Side-chain substitutions in a nanobody designed against a DUF2007 protein

The starting design was a 115-residue nanobody (VHH) modelled against a DUF2007 domain-containing protein from Schleiferiaceae, where it lay across a surface of helices and strands.

Target sequence: MEVKDIENQWIHLASVGSHSEALVICSKLESAGIKTYIKDQHVSTLLGPGVSGFNIDIYVMLQDYEKALDIYYDEVR

Starting nanobody, numbered sequentially rather than by an antibody scheme: EVQLVESGGGLVQAGESLRLSCAASGSISNINLMGWYRQPPGKQREGVAAINRADNTVYAESVKGRFAISKANAKNTVYLQMNSLRPEDTAVYYCKVNIGLDSYWGQGTQVTVSS

The two are predicted to dock like this:
């Protein structure tokens, strides 16, 4: 049983400001056959100049990264 | 119209280090993902490491703890620091970059690790 090592690892796709926005994006990705993973982050520990309110990270496998970017940009236009 | 130039390969002894570089030039808009792949003699090309725009990294299990990927955004350049090299790391190393929704490959640089 061989799985491409790096291609099946999770990589960050995007950060969004709400769980509901993340769910919409992940639903669209999953309907296109792309597995997703959502990670909640504590915004208060990472607040910096000009970066606030992003606390939901969306991950996809590396093999799906290019297709996932296409779907993501289409969704957030 | 995008060109990738790898450098830093060579012949080294087991346990030594090398640092690979890959500079992207040409009509470059936004680099979403940069990575390193390798093709060992007689084997298929395999992924080594990748880094995205947000500095998230992934590594092949066989290189974790020994290799480190990094980038210099101002130079559109990705690096691979390879420490504690082993003969099984012998391969042609290729960089890959994703610009927009397109991917580009370098010509490759030979890394040979002798025992």
């Amino acid at each position: 049983m061989e799985v491409k090592d790096i291609e099946n690892q999770w990589i960050h796709l995007a950060s969004v400001g709400s769980h509901s926005e993340a769910l919409v994006i992940c639903s669209k990705l999953e309907s296109a056959g792309i597995k997703t993973y959502i990670k909640d982050q504590h915004v208060s520990t990472l607040l910096g100049p000009g970066v606030s309110g992003f606390n939901i990270d969306i991950y996809v496998m590396l093999q799906d990264y290019e297709k996932a970017l296409d779907i993501y940009y289409d969704e957030v236009r | 119209e995008v060109q990738l130039v790898e450098s830093g390969g060579g012949l080294v002894q087991a346990g030594e280090s090398l640092r690979l570089s890959c500079a992207a030039s040409g009509s470059i808009s936004n680099i979403n993902l940069m990575g390193w792949y390798r093709q060992p003699p007689g084997k298929q090309r395999e992924g080594v490491a990748a880094i995205n725009r947000a500095d998230n990294t992934v590594y092949a299990e066989s290189v974790k703890g020994r290799f480190a990927i990094s980038k210099a955004n101002a130079k559109n350049t990705v690096y691979l620091q390879m420490n504690s090299l082993r003969p099984e790391d012998t391969a042609v190393y290729y960089c890959k970059v994703n610009i927009g929704l397109d991917s580009y490959w370098g010509q490759g640089t030979q890394v040979t690790v002798s025992s």

In CDR1, N32 rested against target L69, and L33 against target L62 and Y65. In CDR2, A50 also met target L62, while N52 touched target I11 and Y65 and hydrogen-bonded to the backbone of target H12. Binder N56 lay against that histidine, V58 covered target I6, Q9 and I11, and the backbone of binder Y59 bonded to target Q9. Framework Y37 formed a hydrogen bond with target E7. In CDR3, N98 bonded to target E66, and L101 leaned on target D70.

All structures and changes in binding described here came from computational prediction, and none was measured experimentally. Each trial modified the parent sequence, meaning the best design up to that point.

1. L101G in CDR3 was computed to be favorable. The leucine had pressed against target D70, whereas glycine made no lasting contact. A hydrophobic side chain is a poor partner for a carboxylate, so removing it may have spared the aspartate the cost of being shielded from water. G101 entered the parent sequence.

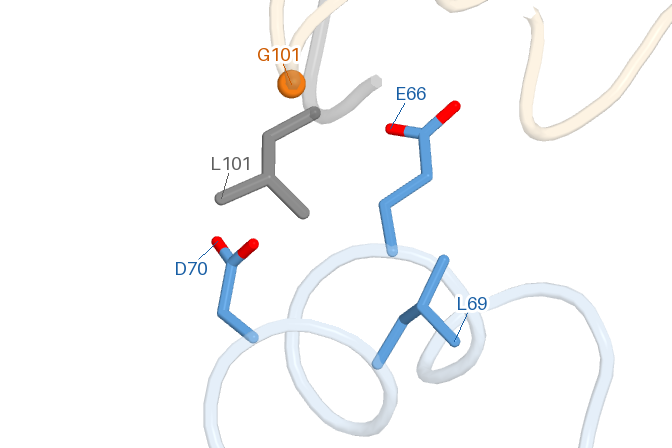
L101G near target E66, L69 and D70, with the old side chain in gray, the new one in orange and target residues in blue. Here and below, any dashes link polar atoms that lie close in one sampled model; the text follows the consensus of the predictions, so the two can differ.

2. I28T with G101I gave a predicted loss. Binder position 28 stayed off the target with either residue, and I101 only grazed target D70 and Y73. This fitted the idea that hydrophobic bulk at 101 was unhelpful, although an effect of I28T could not be excluded.

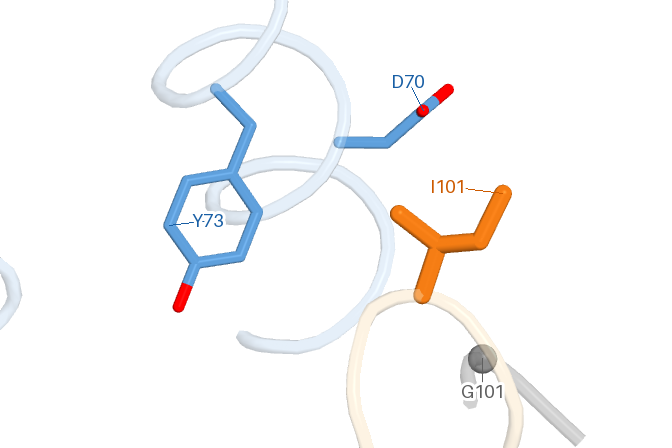
G101I with target D70 and Y73.

3. L33I in CDR1 was predicted to be neutral. Isoleucine, an isomer of leucine, covered the same target residues, L62 and Y65. Binder N32 gained a hydrogen bond to target E66 and Y37 reached target I6, while the backbone of framework E61 lost its bond to target D5. The parent sequence kept leucine.

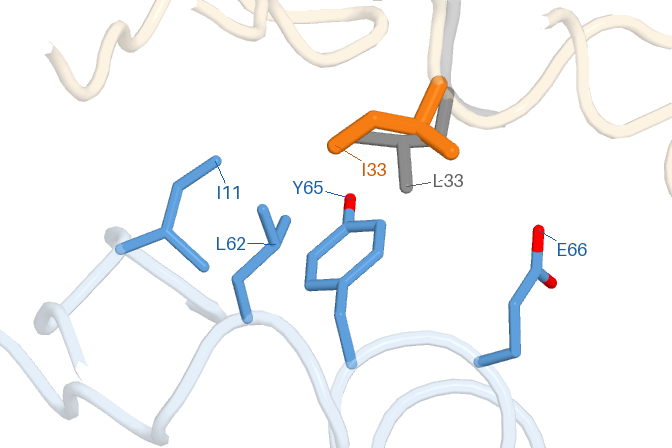
L33I among target I11, L62, Y65 and E66.

4. Pairing L33I with S103A left predicted binding about the same. I33 again met target L62 and Y65. Alanine lacked the hydroxyl through which binder S103 had bonded to target E66, and N98 lost its bond there too, but N32 formed one. The glutamate apparently tolerated an exchange of partners. Neither substitution was retained.

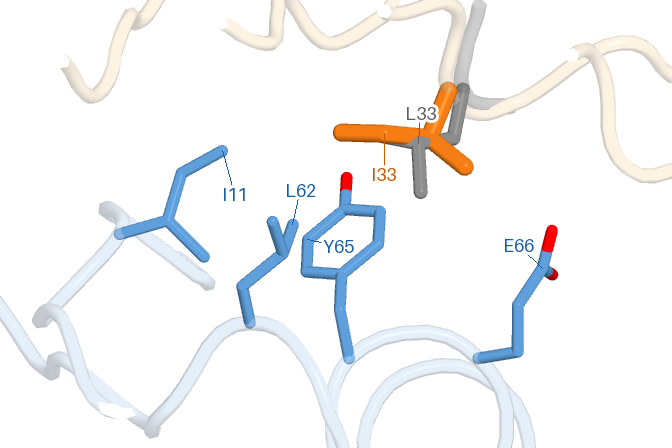
L33I beside target I11, L62, Y65 and E66.

5. L33F with N98D was computed to be unfavorable. The nanobody shifted, with F33 leaving target Y65 to lie against E7, L62 and Q63. Binder D98 made no steady contact, plausibly because target E66 repelled its negative charge. Binder R53 formed a salt bridge with that glutamate, but N52 lost its hold on target I11 and H12. Either substitution could have driven the movement.

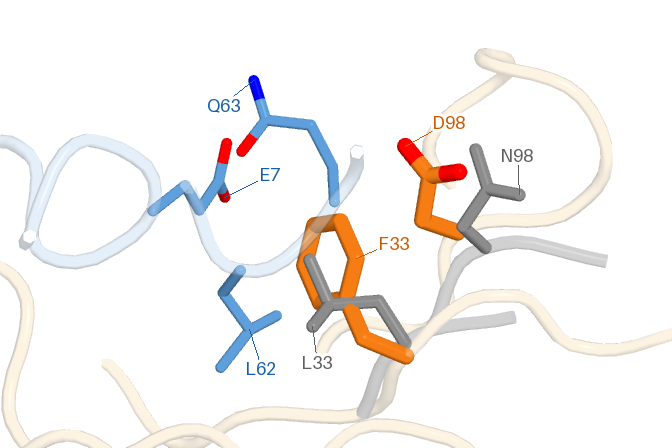
L33F and N98D with target E7, L62 and Q63, the old binder superimposed on the new pose.

6. The variant carrying L33K and V58I was expected to be a much weaker binder. K33 stayed against target L62 and Y65 and added a salt bridge to E66, while I58 kept target I6 and Q9 and also reached L62. However, binder N98 and E61 lost their hydrogen bonds. Partial burial of the lysine's charge, or crowding by the larger isoleucine, may have outweighed the added contacts.

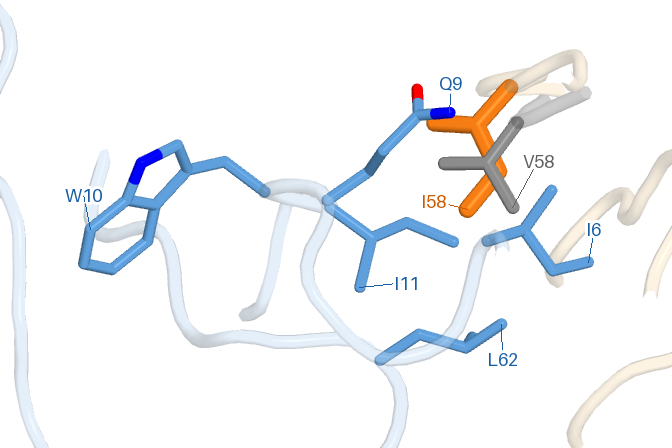
V58I with target I6, Q9, W10, I11 and L62.

7. N56I in CDR2 produced a large predicted loss. In the parent sequence, the asparagine had both touched and hydrogen-bonded to target H12. Isoleucine, whose side chain cannot form such a bond, lay against target I11, L62 and Y65 instead, and binder L33 lost contact with Y65. This single substitution suggested that a polar link to the histidine was worth more than extra hydrophobic contact.

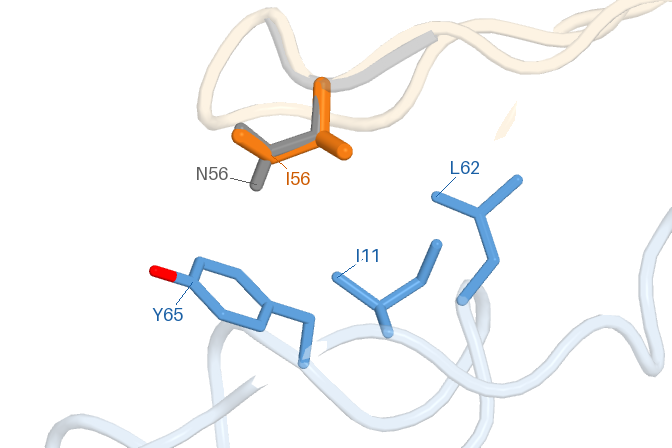
N56I with target I11, L62 and Y65, the old binder overlaid on the new pose.

8. L33P was predicted to be deleterious. Proline still touched target L62 and Y65, but neighboring binder N32 moved from target L69 to Y65, and the bond from binder E61 to target D5 disappeared. Proline restricts the backbone and has no amide hydrogen, so the cost may have lain in the shape of CDR1.

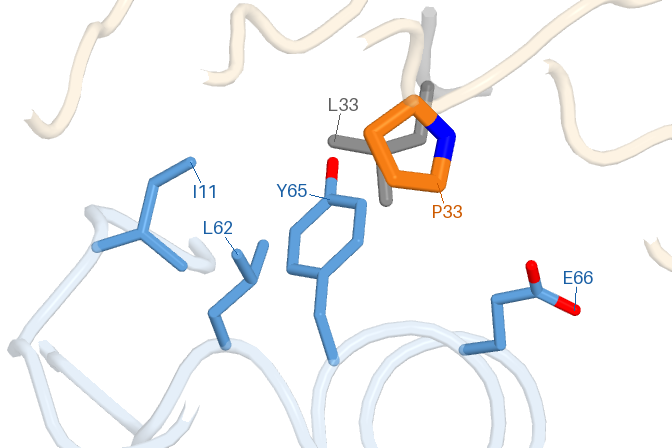
L33P among target I11, L62, Y65 and E66.

9. Together, N52M and Y59F were computed to be unfavorable. Binder F59 kept the backbone bond to target Q9. M52 still met target I11 and Y65 but made no hydrogen bond to the H12 backbone. Binder N56 also lost target H12, and A50 lost target L62. The contacts pointed to position 52 as the likelier cause, though it was not changed alone.

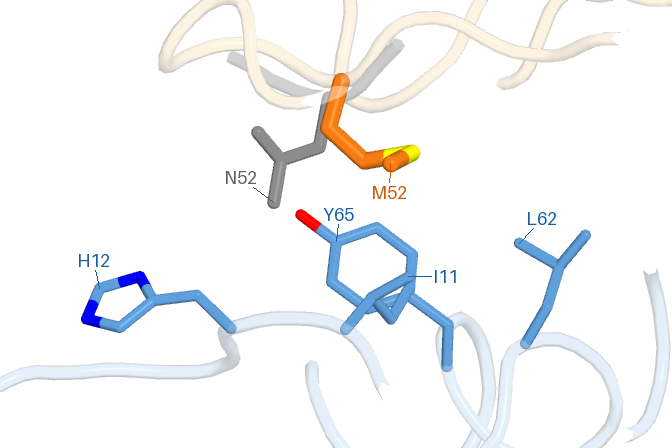
N52M with target I11, H12, L62 and Y65.

10. N56T with K96S was expected to give a weaker binder. T56 touched target I11 and H12 but, despite its hydroxyl, did not reproduce the asparagine's hydrogen bond. K96S removed a positive charge that had just brushed target E66. Either missing interaction could have mattered.

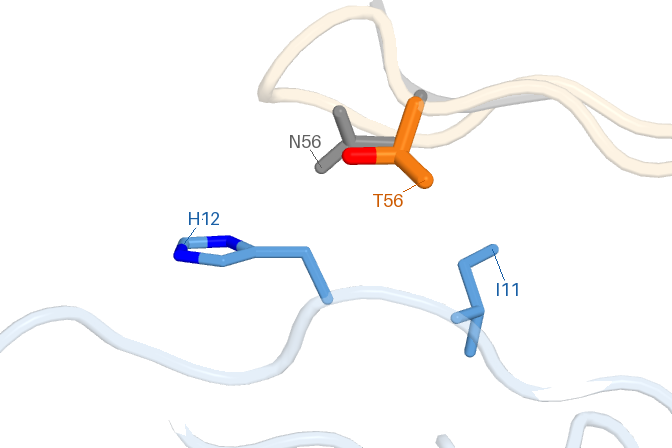
N56T beside target I11 and H12.

11. N52W with N98S was predicted to be strongly deleterious. The nanobody could not be placed reliably, so there were no new contacts to interpret. The two asparagines had bonded to target H12 and E66, respectively. Tryptophan may have been too large for the first site, or serine too short for the second.

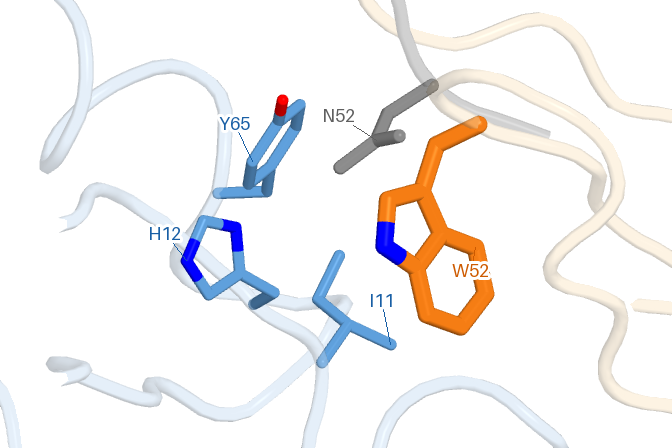
N52W with target I11, H12 and Y65.

12. N30H with N56S gave a predicted gain. Binder position 30 made no steady contact before or after. S56 stayed against target H12 and hydrogen-bonded to its backbone, while binder N32 gained a bond to target E66 and Y37 reached target I6. The shorter serine may have allowed a closer fit, although a contribution from H30 remained possible. Both substitutions joined G101 in the parent sequence.

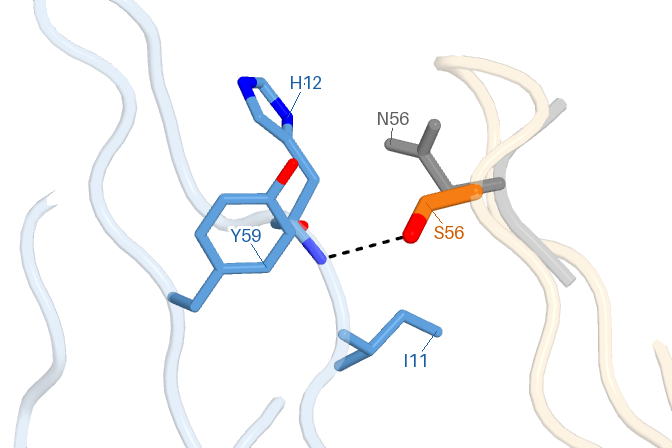
N56S with target I11, H12 and Y59.

13. S56M was computed to be unfavorable. Methionine spread across target I11, H12 and Y59 but gave up the bond to the H12 backbone, and the newly acquired contacts of binder N32 and Y37 were lost. Broader nonpolar contact again seemed a poor trade for a hydrogen bond.

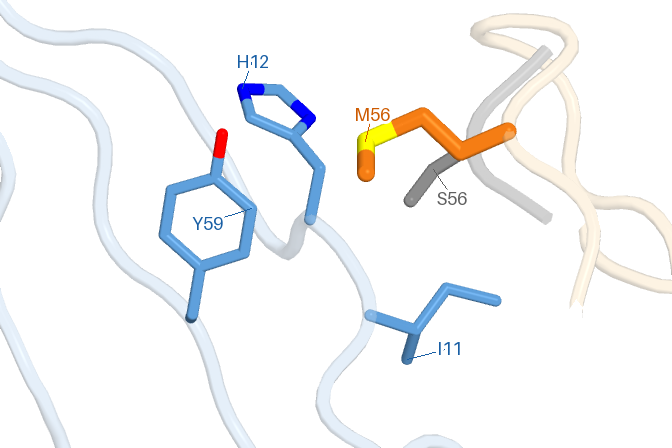
S56M with target I11, H12 and Y59.

14. With S56Q, the nanobody was expected to be a far weaker binder. Glutamine touched target H12 without bonding to its backbone, and binder N32 lost its bond to target E66. Polarity alone was evidently insufficient, perhaps because the longer side chain carried its amide past the site that serine reached.

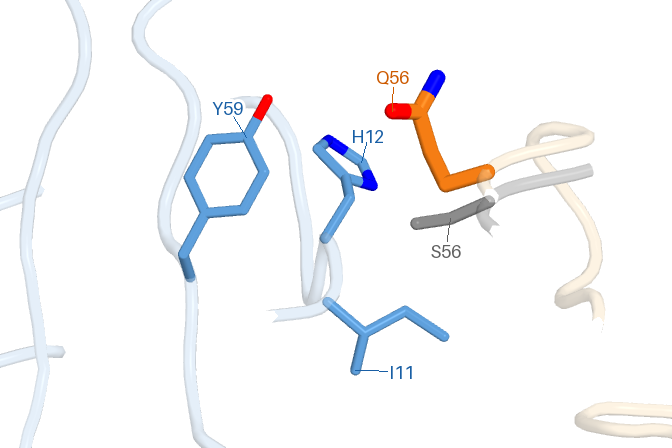
S56Q with target I11, H12 and Y59.

15. L33I combined with the reversion S56N led to a predicted loss. I33 kept target L62 and Y65, and N56 bonded to target H12 in its earlier manner, replacing serine's bond to the backbone. Because L33I had been neutral before and binder H30 was still present, the result supported a preference for serine at 56.

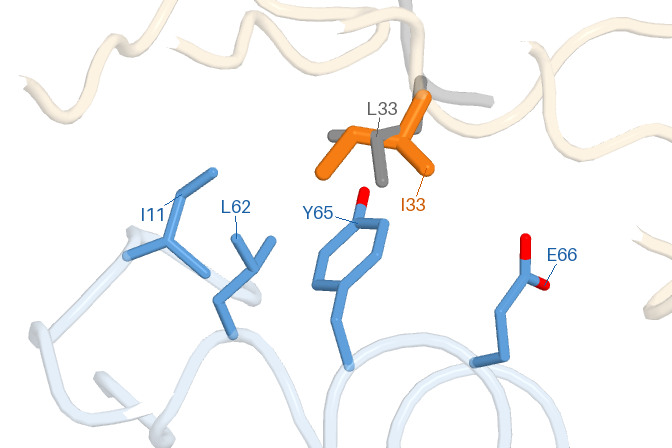
L33I near target I11, L62, Y65 and E66.

16. L33I with N52H was computed to be highly unfavorable. H52 preserved the asparagine's contacts, including the bond to the target H12 backbone. Yet binder I33 moved from target L62 to I11, A50 also lost L62, and both N32 and N98 lost their bonds to target E66. Fitting the larger ring may have disturbed the surrounding interface even though the local bond survived.

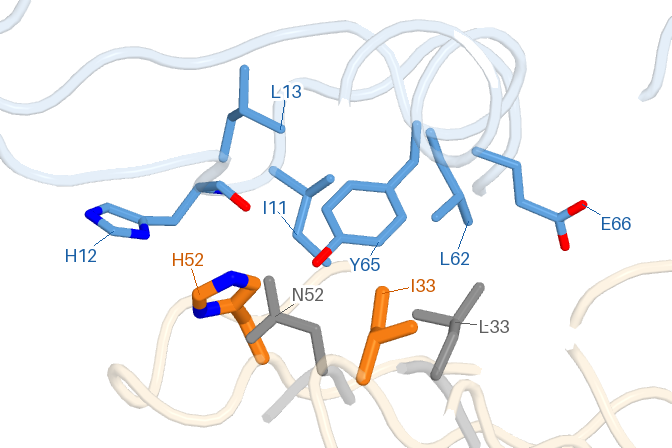
N52H and L33I with target I11, H12, L13, L62, Y65 and E66.

17. A50V with Y59L was predicted to be neutral. Valine met target L62 as alanine had, and binder L59 kept the bond to target Q9, which used the binder's backbone and so needed no aromatic ring. Binder Y37 lost its bond to target E7 with no evident net cost. The parent sequence was unchanged.

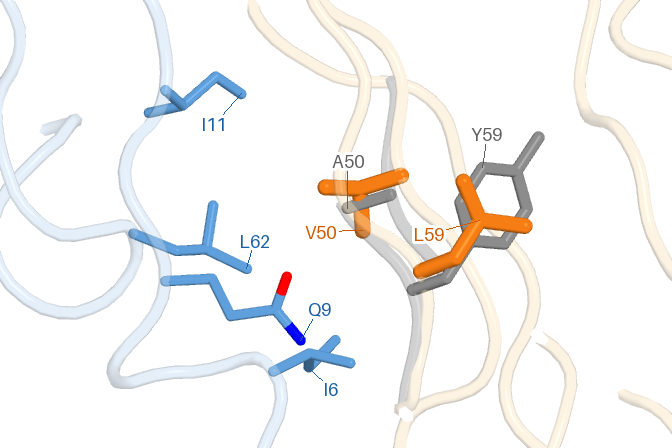
A50V and Y59L with target I6, Q9, I11 and L62.

18. L33F with S56Q was predicted to be deleterious. As in trial 5, the nanobody shifted and F33 left target Y65, this time touching E7 and L62. In that pose Q56 did bond to the target H12 backbone, and binder K96 formed a salt bridge with target E7, but N32 lost target L69 and A50 lost target L62. The recurring shift suggested that phenylalanine fitted the leucine's site poorly, although it was never tried alone.

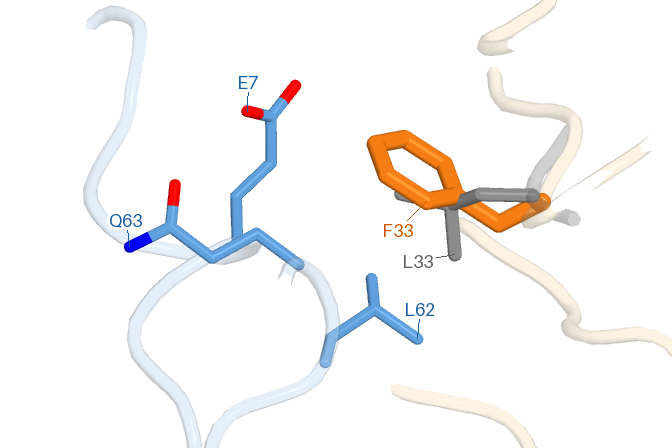
L33F with target E7, L62 and Q63, the old binder superimposed on the new pose.

19. R53S with Y59G brought no clear predicted change. S53 gave up the arginine's hydrogen bond to target Y73, and binder N32 lost its bond to target E66, so neither appeared essential. Even glycine at binder position 59 maintained the backbone bond to target Q9. The pair was not carried forward.

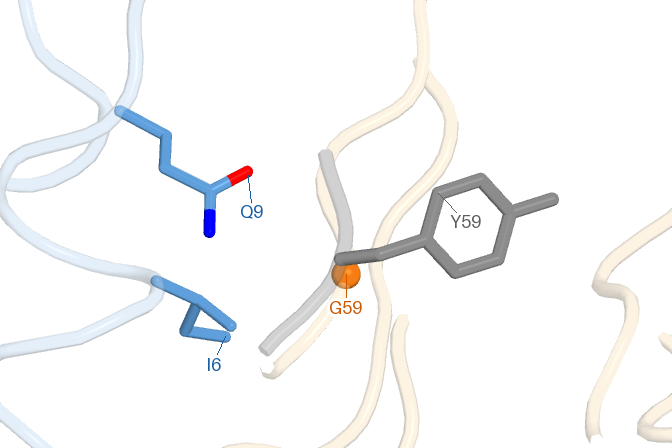
Y59G beside target I6 and Q9.

The best design overall came from trial 12 and carried N30H, N56S and L101G. It was expected to be a much stronger binder than the starting design, and its interface was predicted with moderate confidence.

Final sequence: EVQLVESGGGLVQAGESLRLSCAASGSISHINLMGWYRQPPGKQREGVAAINRADSTVYAESVKGRFAISKANAKNTVYLQMNSLRPEDTAVYYCKVNIGGDSYWGQGTQVTVSS

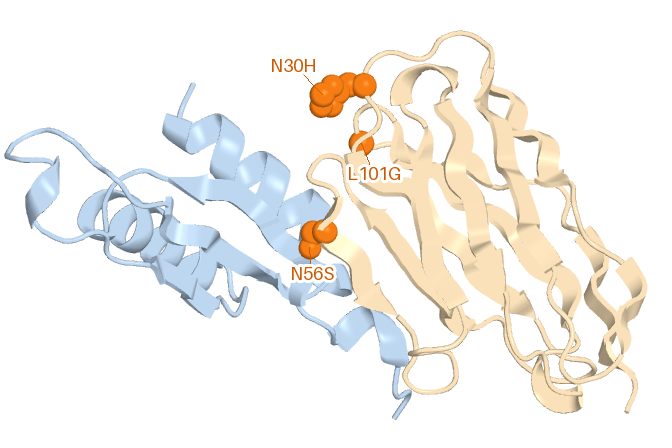
The whole final complex, with the target in pale blue, the binder in pale orange and side chains that differ from the start as orange spheres.

Against this target, the predictions favored compact polar side chains at binder positions 52 and 56, where asparagine and serine both hydrogen-bonded to the backbone of target H12. Every variant with a larger residue at 52 fared worse, as did those with long or branched residues at 56. On the hydrophobic patch of target L62 and Y65, the predictions favored leucine or isoleucine at binder 33, supported by alanine or valine at 50. Proline at 33 was disfavored, as were the combinations containing phenylalanine or lysine there.

Around this core, the favored design kept V58 against target I6 and Q9, Y37 beside target I6 and E7, and the neutral hydrogen-bond donors N32 and N98 at target E66. Binder position 59 worked through its backbone and accepted varied side chains. Near the acidic target residues E66 and D70, the predictions favored glycine over hydrophobic bulk at binder 101 and, less certainly, argued against a negative charge at 98. Added contacts brought no predicted benefit when they came at the expense of the bonds to target H12 or of the original pose.